# Mutations in a nanobody directed at a DUF1905 protein

The target is a DUF1905 domain-containing protein from Alphaproteobacteria.

Target sequence: MRYEFESELWMWKSPDAPASWRFVTLPKDVSQAIRTLTPLRNGFGSLRVSATVGKTTWKTSLFPSKEQGAFLLPMKADVRKKEKLSDGDMVKVAVELDF

Starting nanobody, numbered sequentially: EVQLLESGGGEVQPGGSLRLSCAASGFTFPPLLMSWYRQAPGKQREWVSTIYLFGTTNYAESVKGRFTISRDNAKNTLYLQMSSLRAEDTAVYYCAANRIKSEDDFDIRPDDKLYWGQGTLVTVKP

Predicted complex (target, then binder):
Amino acid sequence: MRYEFESELWMWKSPDAPASWRFVTLPKDVSQAIRTLTPLRNGFGSLRVSATVGKTTWKTSLFPSKEQGAFLLPMKADVRKKEKLSDGDMVKVAVELDF
Amino acid sequence: EVQLLESGGGEVQPGGSLRLSCAASGFTFPPLLMSWYRQAPGKQREWVSTIYLFGTTNYAESVKGRFTISRDNAKNTLYLQMSSLRAEDTAVYYCAANRIKSEDDFDIRPDDKLYWGQGTLVTVKP
Repeated sequence: MRYEFESELWMWKSPDAPASWRFVTLPKDVSQAIRTLTPLRNGFGSLRVSATVGKTTWKTSLFPSKEQGAFLLPMKADVRKKEKLSDGDMVKVAVELDF
Repeated sequence: EVQLLESGGGEVQPGGSLRLSCAASGFTFPPLLMSWYRQAPGKQREWVSTIYLFGTTNYAESVKGRFTISRDNAKNTLYLQMSSLRAEDTAVYYCAANRIKSEDDFDIRPDDKLYWGQGTLVTVKP
């Protein structure tokens, strides 16, 4: 299954760690569809996907967020550099589930 | 160096309560997930509960409704509130966290390696 969406790139800054995570949030309807197809069944419940932004495709995992009621996609530094993305940018994303 | 240090174990009567803590330090990025495992004497280590960075939780069936996992992201500390304790909950309880050292580690299997604490003993009297 392949899902396309646009979402804002955001930074979560940890007060306790020297580095910060960057994410895009999957829309709630996309997140619910994915959760229905792949329910989290064990203690390590990240979901593996292929993600595409612009010309870059990479393998990664989706992580659940109770706060947002959605999955988060980590936006790694290499992809942000290649695609010239900054915090606050709206990003067109495709994710493909890697069953 | 990454350290996970559990505390709060002890001896308790059946039906009692304990709160376990795990202080995490040395991570470059905050762990995306943290977990509790336990190992009773002569048995394999078993998963108890997991919490994700942004609040999603999951529990083993044997502890649902009795145990509550939580984390304080500002203090990088994991908690397990245990109540209605039973003799079968007697075990060494271990804190675990994902081994993601950089943003570029996300394309590996999340279950390949965990950091582990030294454990804290919980004894529920018969």

Every structure and effect on binding described here comes from computation rather than experiment.

## F29R/K101R/F106Y/D107F

In CDR1, F29 lies against target A19, S20 and W21. In CDR3, K101 has no stable partner, F106 meets target W21, F63 and P74, and D107 grazes target R48, K59 and T60. As a result of these mutations, predicted affinity is gained, and the variant becomes the working design.

F107 now rests on those three strand residues, plausibly using the aliphatic stems of the basic side chains. Y106 trades target F63 for K76, and R29 hydrogen-bonds to the target's S20 backbone. No mutation can be credited alone.

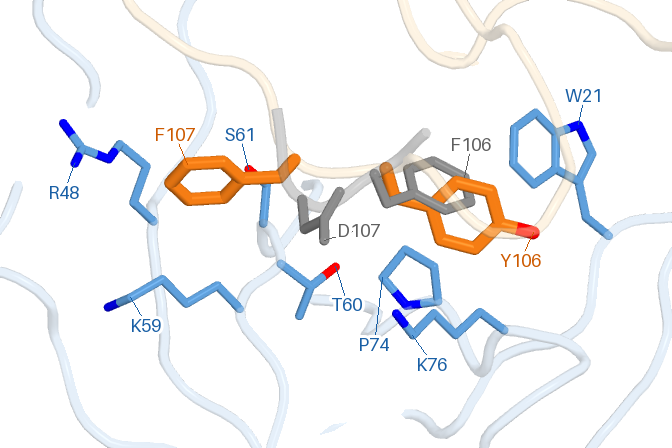
F106Y/D107F beside target W21, R48, K59, T60, P74 and K76, with old side chains gray, new ones orange and target residues blue. The close-ups each come from a single predicted structure, whose polar contacts are dashed; only those that persist from model to model count as bonds in the text.

## L53I/T56I/Y106F/I108V

In CDR2, L53 touches target W12, while T56 touches target P64 and hydrogen-bonds to the K66 backbone. Y106 meets target W21, P74 and K76, and I108 engages target S61 and F63. This set weakens predicted affinity and is dropped.

The nanobody shifts, I53 moves to target W21, and V108 loses target F63. I56 has no hydroxyl to offer target K66, which may contribute.

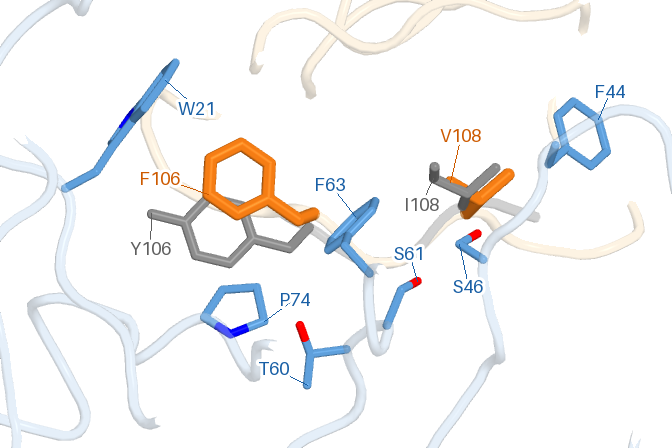
Y106F/I108V beside target W21, S61, F63 and P74.

## Y52V/Y106M

Y52 in CDR2 hydrogen-bonds to the target's G45 backbone and leans on its F63 and P64; Y106 adjoins target W21, P74 and K76. The variant's affinity is estimated to be far below that of the working design, which is kept.

No reliable complex emerges, so losing two aromatic rings is only a plausible cause.

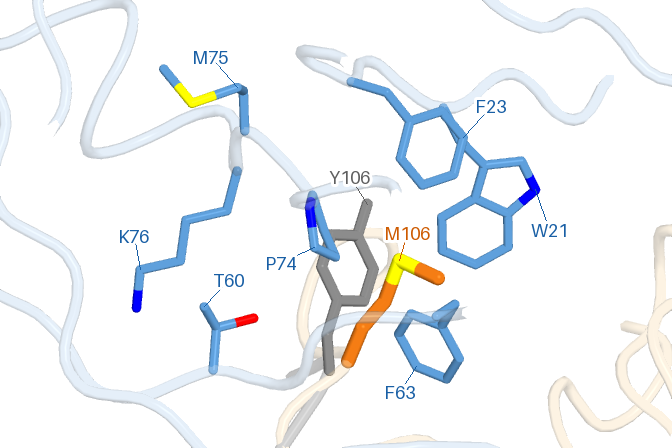
Y106M with target W21, F63, P74 and K76.

## L32I/Y52L/F54L/Y106P

Besides both tyrosines, this step replaces CDR1's L32, which touches target W21, F23 and F63, and CDR2's F54, which sits among target W10, W12, F23 and L72. Per the model, binding moves downward, and the variant is discarded.

I32 keeps the same partners, but L52 loses the hydrogen bond to target G45, and L54 loses target F23 and the backbone bonds to K66 and E67. Leucine probably fills these sites less fully than a ring.

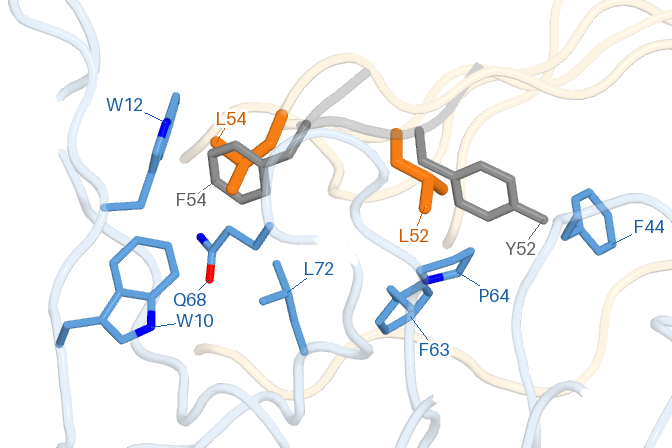
F54L/Y52L beside target W10, W12, F63, P64 and L72.

## L32K/L114K

L32 faces target W21, F23 and F63, and L114 in CDR3 touches target F44. The variant is predicted to bind much worse and is set aside.

The nanobody cannot be placed with confidence. Burying lysine charges against aromatic surfaces is likely costly, though the two effects cannot be separated.

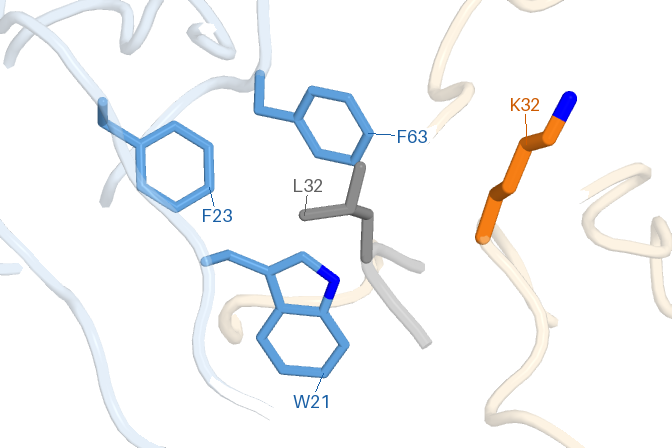
L32K with target W21, F23 and F63.

## N98R/I100L

In CDR3, N98 contacts target F44 and I100 contacts target W21. The variant's modelled affinity appears higher, and it becomes the working design.

Neither new residue holds a steady contact. Instead, L53 reaches target W21 and Y106 pairs its backbone with that of target S61, so the benefit may come indirectly from loop conformation.

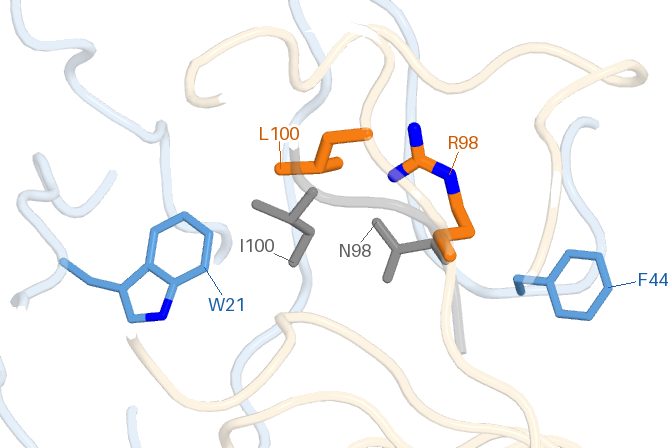
N98R/I100L with target W21 and F44.

## R29M/Y52S

R29 touches target A19 and W21 and bonds to the S20 backbone, while Y52 covers target F63 and P64. With these mutations, much predicted affinity is lost, and neither is kept.

M29 loses only the hydrogen bond, S52 scarcely reaches target P64, and L32 and F54 also shed contacts. Serine may be too small to support this part of the interface.

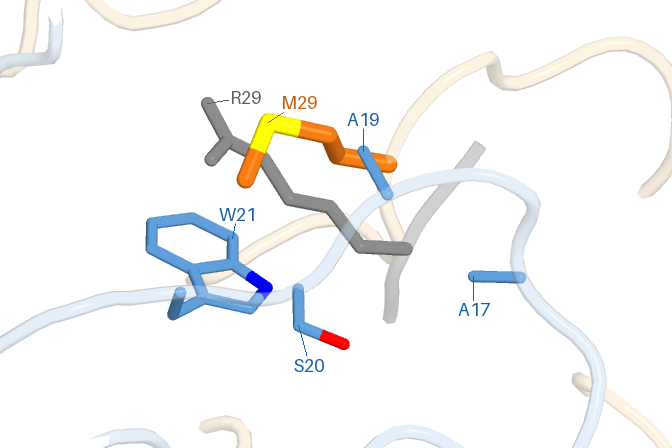
R29M beside target A19, S20 and W21.

## T28V/G55A/T56I/F107L

T28 in CDR1 engages target P18 and A19. G55 skims target K66, T56 bonds to that residue's backbone, and F107 covers target R48, K59 and T60. The combination sharply weakens computed affinity and is rejected.

L107 keeps its neighbours, but the nanobody moves, V28 and R29 disengage, and I56 loses the hydrogen bond. The damage may therefore lie mainly in CDR1 and CDR2.

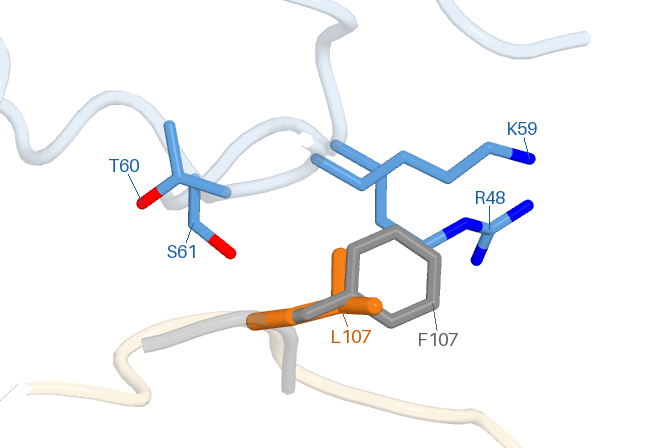
F107L beside target R48, K59 and T60.

## R29F/Y106F

Both positions revert to their starting residues, replacing R29 at target A19 to W21 and Y106 at target W21, S61, F63 and P74. Affinity is estimated to be lower than that of the working design, which stands.

In a shifted complex, F29 finds no stable partner. F106 keeps its hydrophobic contacts but loses the backbone-to-backbone bond with target S61. Either change could be responsible.

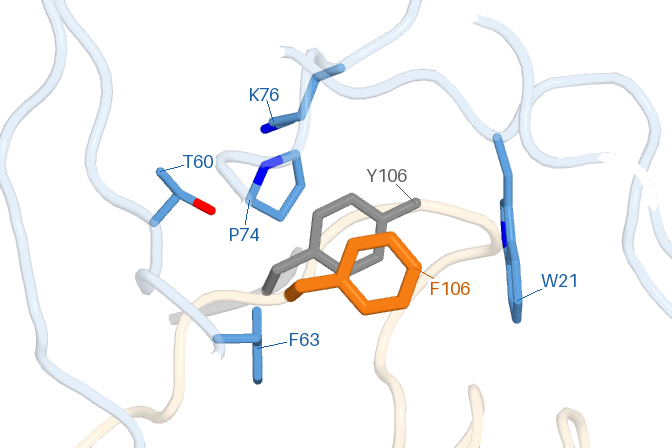
Y106F beside target W21, F63 and P74.

## F54W/T56N/N58P/P110A

F54 occupies the pocket around target W12, F23 and L72, and both it and T56 bond to the target's K66 backbone. N58 in CDR2 is unengaged, and P110 in CDR3 brushes target R48. Per the model, binding moves steeply downward, so the working design is unchanged.

The nanobody repositions, W54 meets target W21 and F63, and N56 bonds to the target's P64 backbone. Both bonds to target K66 vanish, perhaps because tryptophan is too bulky for the original site.

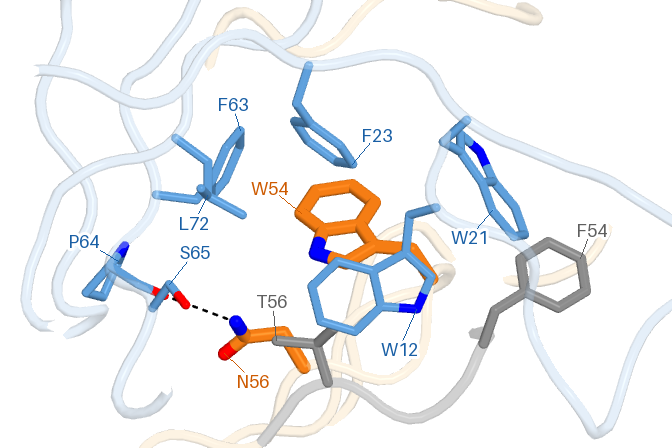
F54W/T56N beside target W12, W21, F23, F63 and P64, with the old binder laid onto the new pose.

## T56V/R101K/F107D/K113P

T56 bonds to target K66, F107 spans target R48, K59 and T60, and CDR3's R101 and K113 lack steady partners. The variant is expected to bind worse and is not retained.

D107 forms a salt bridge with target R48 but loses T60, V56 cannot make the hydroxyl bond, and the complex shifts. The charge pair apparently fails to compensate.

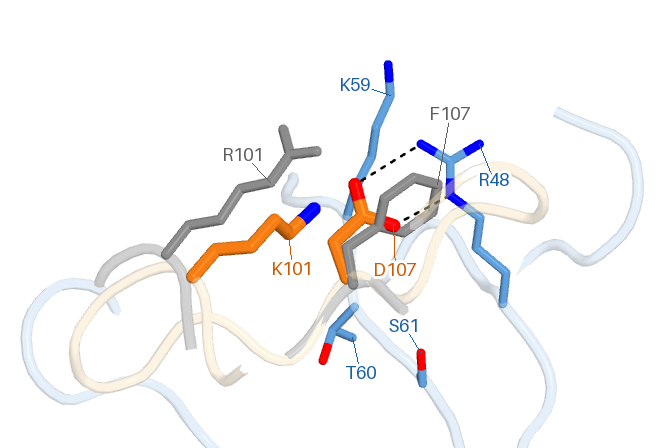
F107D/R101K with target R48, K59 and T60.

## P31L/N58D

Neither P31 in CDR1 nor N58 in CDR2 steadily touches the target. The variant's computed affinity appears higher, and it becomes the working design.

L31 stays unengaged, while D58 lightly contacts target L40 and R41, whose positive charge may attract it. The nanobody resettles, bringing F27 onto target D16 and A17 as T28 and R29 give up their hydrogen bonds, which thus seem dispensable. The mutated residues' own contacts explain little of the gain.

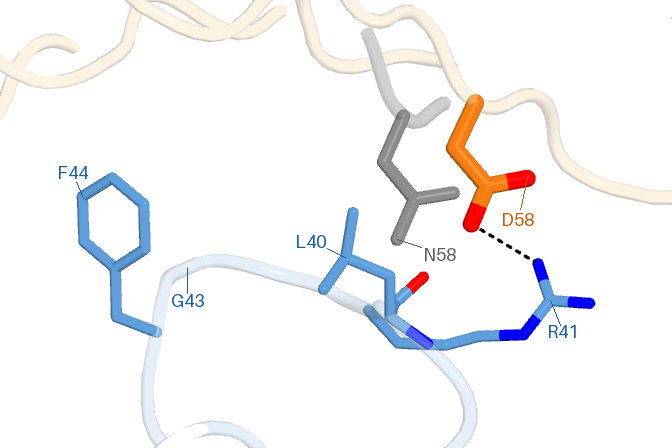
N58D beside target L40, R41, G43 and F44.

## R29W/D58E/L100Y/F107E

R29 now only grazes target A17, and D58 target L40 and R41. L100 touches target W21, and F107 remains on target R48, K59 and T60. These mutations bring a large loss of predicted affinity and are discarded.

W29 reaches target A19 and W21, but F27 detaches. E107 pairs with target R48 while approaching the target's D98, so repulsion may add to the cost of losing the ring.

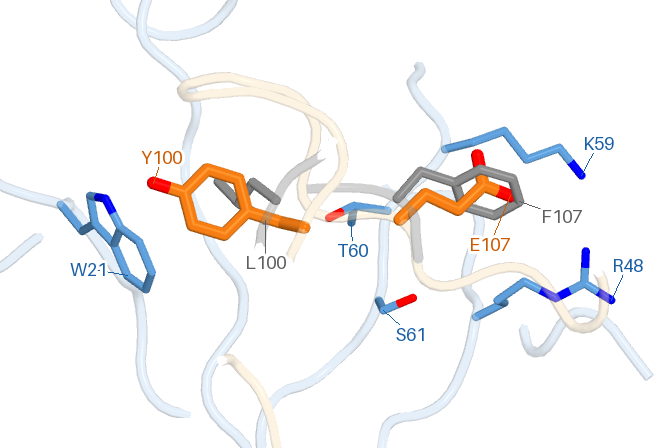
F107E/L100Y beside target W21, R48, K59 and T60.

## T50Q/Y106N

T50 in CDR2 skims target N42. Y106 nestles among target W21, F63, P74 and K76 and bonds through its backbone to target S61. The pair greatly weakens modelled affinity and is dropped.

Q50 gains a hydrogen bond to the target's G43 backbone, but N106 loses target F63, K76 and S61. A small polar residue probably cannot anchor the loop here.

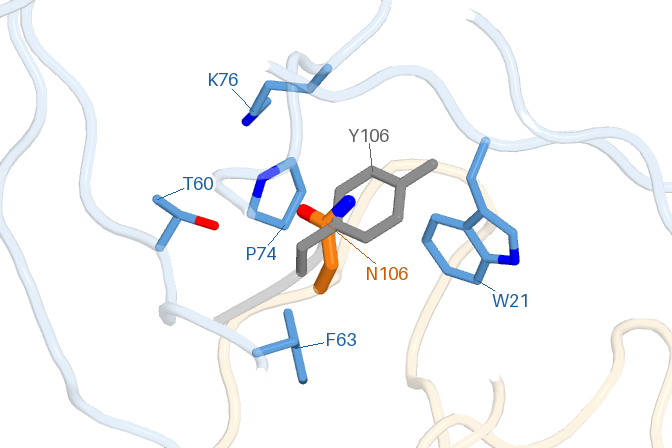
Y106N beside target W21, F63, P74 and K76.

## Y52V/F54L/Y106V/F107W

Y52 now lies along target L40, G43, F44 and P64. F54 and Y106 flank target F63, and F107 covers target R48, K59 and T60. The variant's affinity is estimated to be far lower, leaving the working design in place.

No dependable structure results, but removing three rings plausibly strips away too much buried surface.

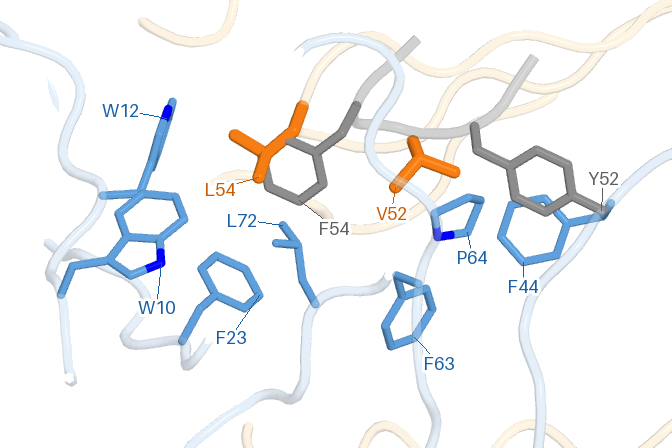
F54L/Y52V with target W12, F23, F44, F63 and P64.

## D58N/F107D

This step restores two starting residues, replacing D58 near target L40 and R41, and F107 on target R48, K59 and T60. Per the model, binding moves far downward, and the reversions are rejected.

D107 again bridges to target R48 and loses T60, while N58 no longer reaches target R41. Ring packing seems worth more than the salt bridge, though position 58 may share the cost.

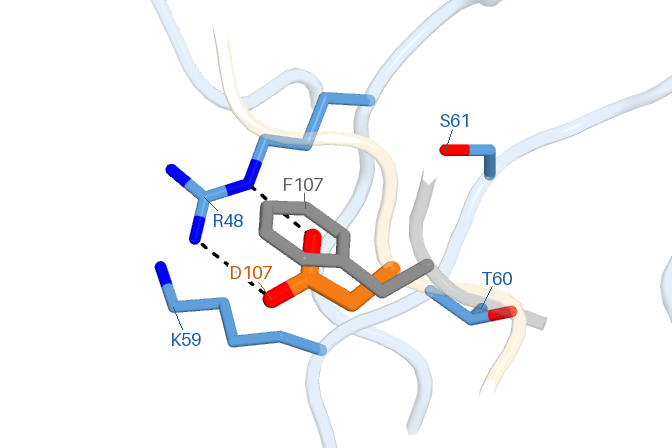
F107D beside target R48, K59 and T60.

## R29F/T56V/D58N/F107E

R29 and D58 make only glancing contacts, whereas T56 bonds to target K66 and F107 rests on target R48, K59 and T60. The variant is predicted to bind much worse and is set aside.

E107 keeps those neighbours and adds a salt bridge to target R48, yet the nanobody shifts. V56 loses its hydrogen bond and F27 leaves target D16 and A17, both possible contributors.

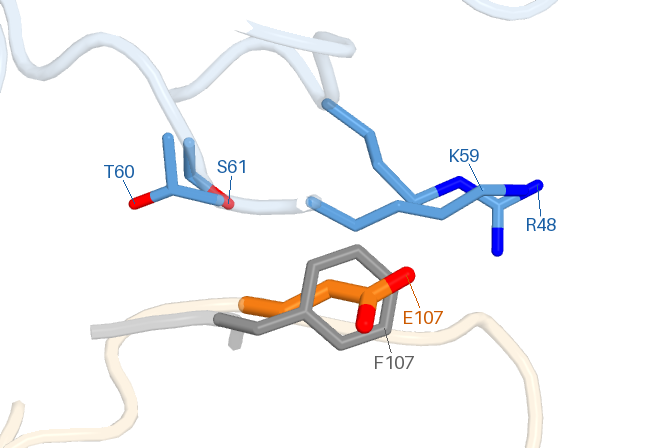
F107E beside target R48, K59 and T60.

## D104Y/F107S

D104 in CDR3 touches target K76 and hydrogen-bonds to the backbone of the target's helical A77 and D78; F107 lies across target R48, K59 and T60. The variant's computed affinity appears lower, so the working design is kept.

Both new residues merely brush the target, and Y106 loses its bonds to target S61. Aspartate may cap the helix in a way tyrosine cannot, and serine offers little packing surface.

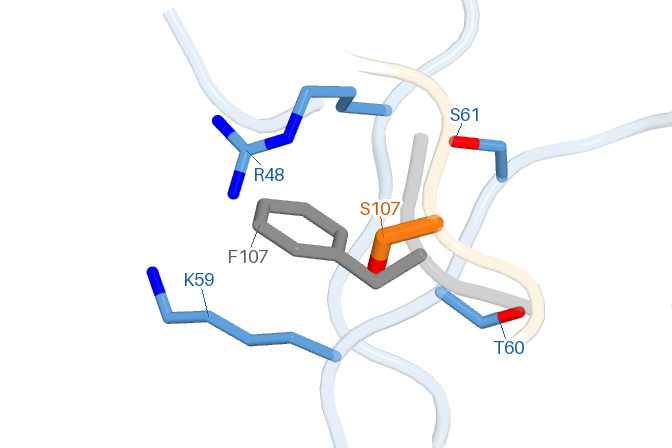
F107S beside target R48, K59, T60 and S61.

## What the target wants from a binder

The best design carries F29R/P31L/N58D/N98R/I100L/K101R/F106Y/D107F. Its interface is confidently modelled, and it is predicted to bind far better than the starting nanobody.

Final sequence: EVQLLESGGGEVQPGGSLRLSCAASGFTRPLLLMSWYRQAPGKQREWVSTIYLFGTTDYAESVKGRFTISRDNAKNTLYLQMSSLRAEDTAVYYCAARRLRSEDDYFIRPDDKLYWGQGTLVTVKP

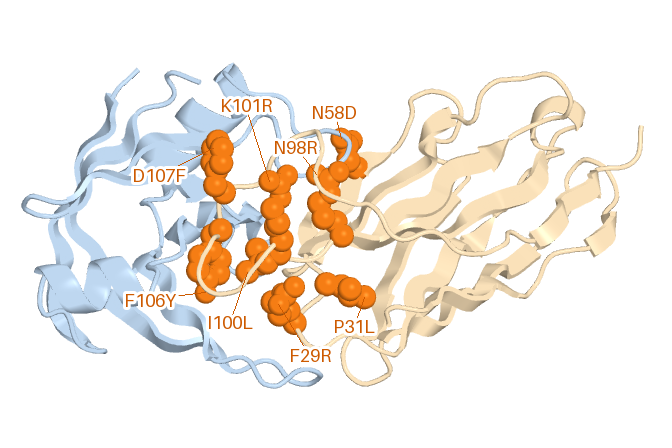
The final complex, with the target pale blue, the binder pale orange and side chains that differ from the start as orange spheres.

Every step combines mutations, so preferences at single positions are inferences. The predictions favor aromatic binder residues at four sites: Y52 against target G43, F44 and P64; F54 among target W12, F23 and L72; Y106 beside target W21, F63 and P74; and F107 across target R48, K59 and T60. They also favor a hydrophobic L32 against the target's aromatic cluster, polar T56 and D104 for bonds to its backbone, and a CDR3 conformation that pairs with target S61.

They disfavor shrinking those rings, enlarging F54, placing a charge at binder position 32, or removing the T56 hydroxyl. They also disfavor an acid at binder position 107, even when it forms a salt bridge with target R48.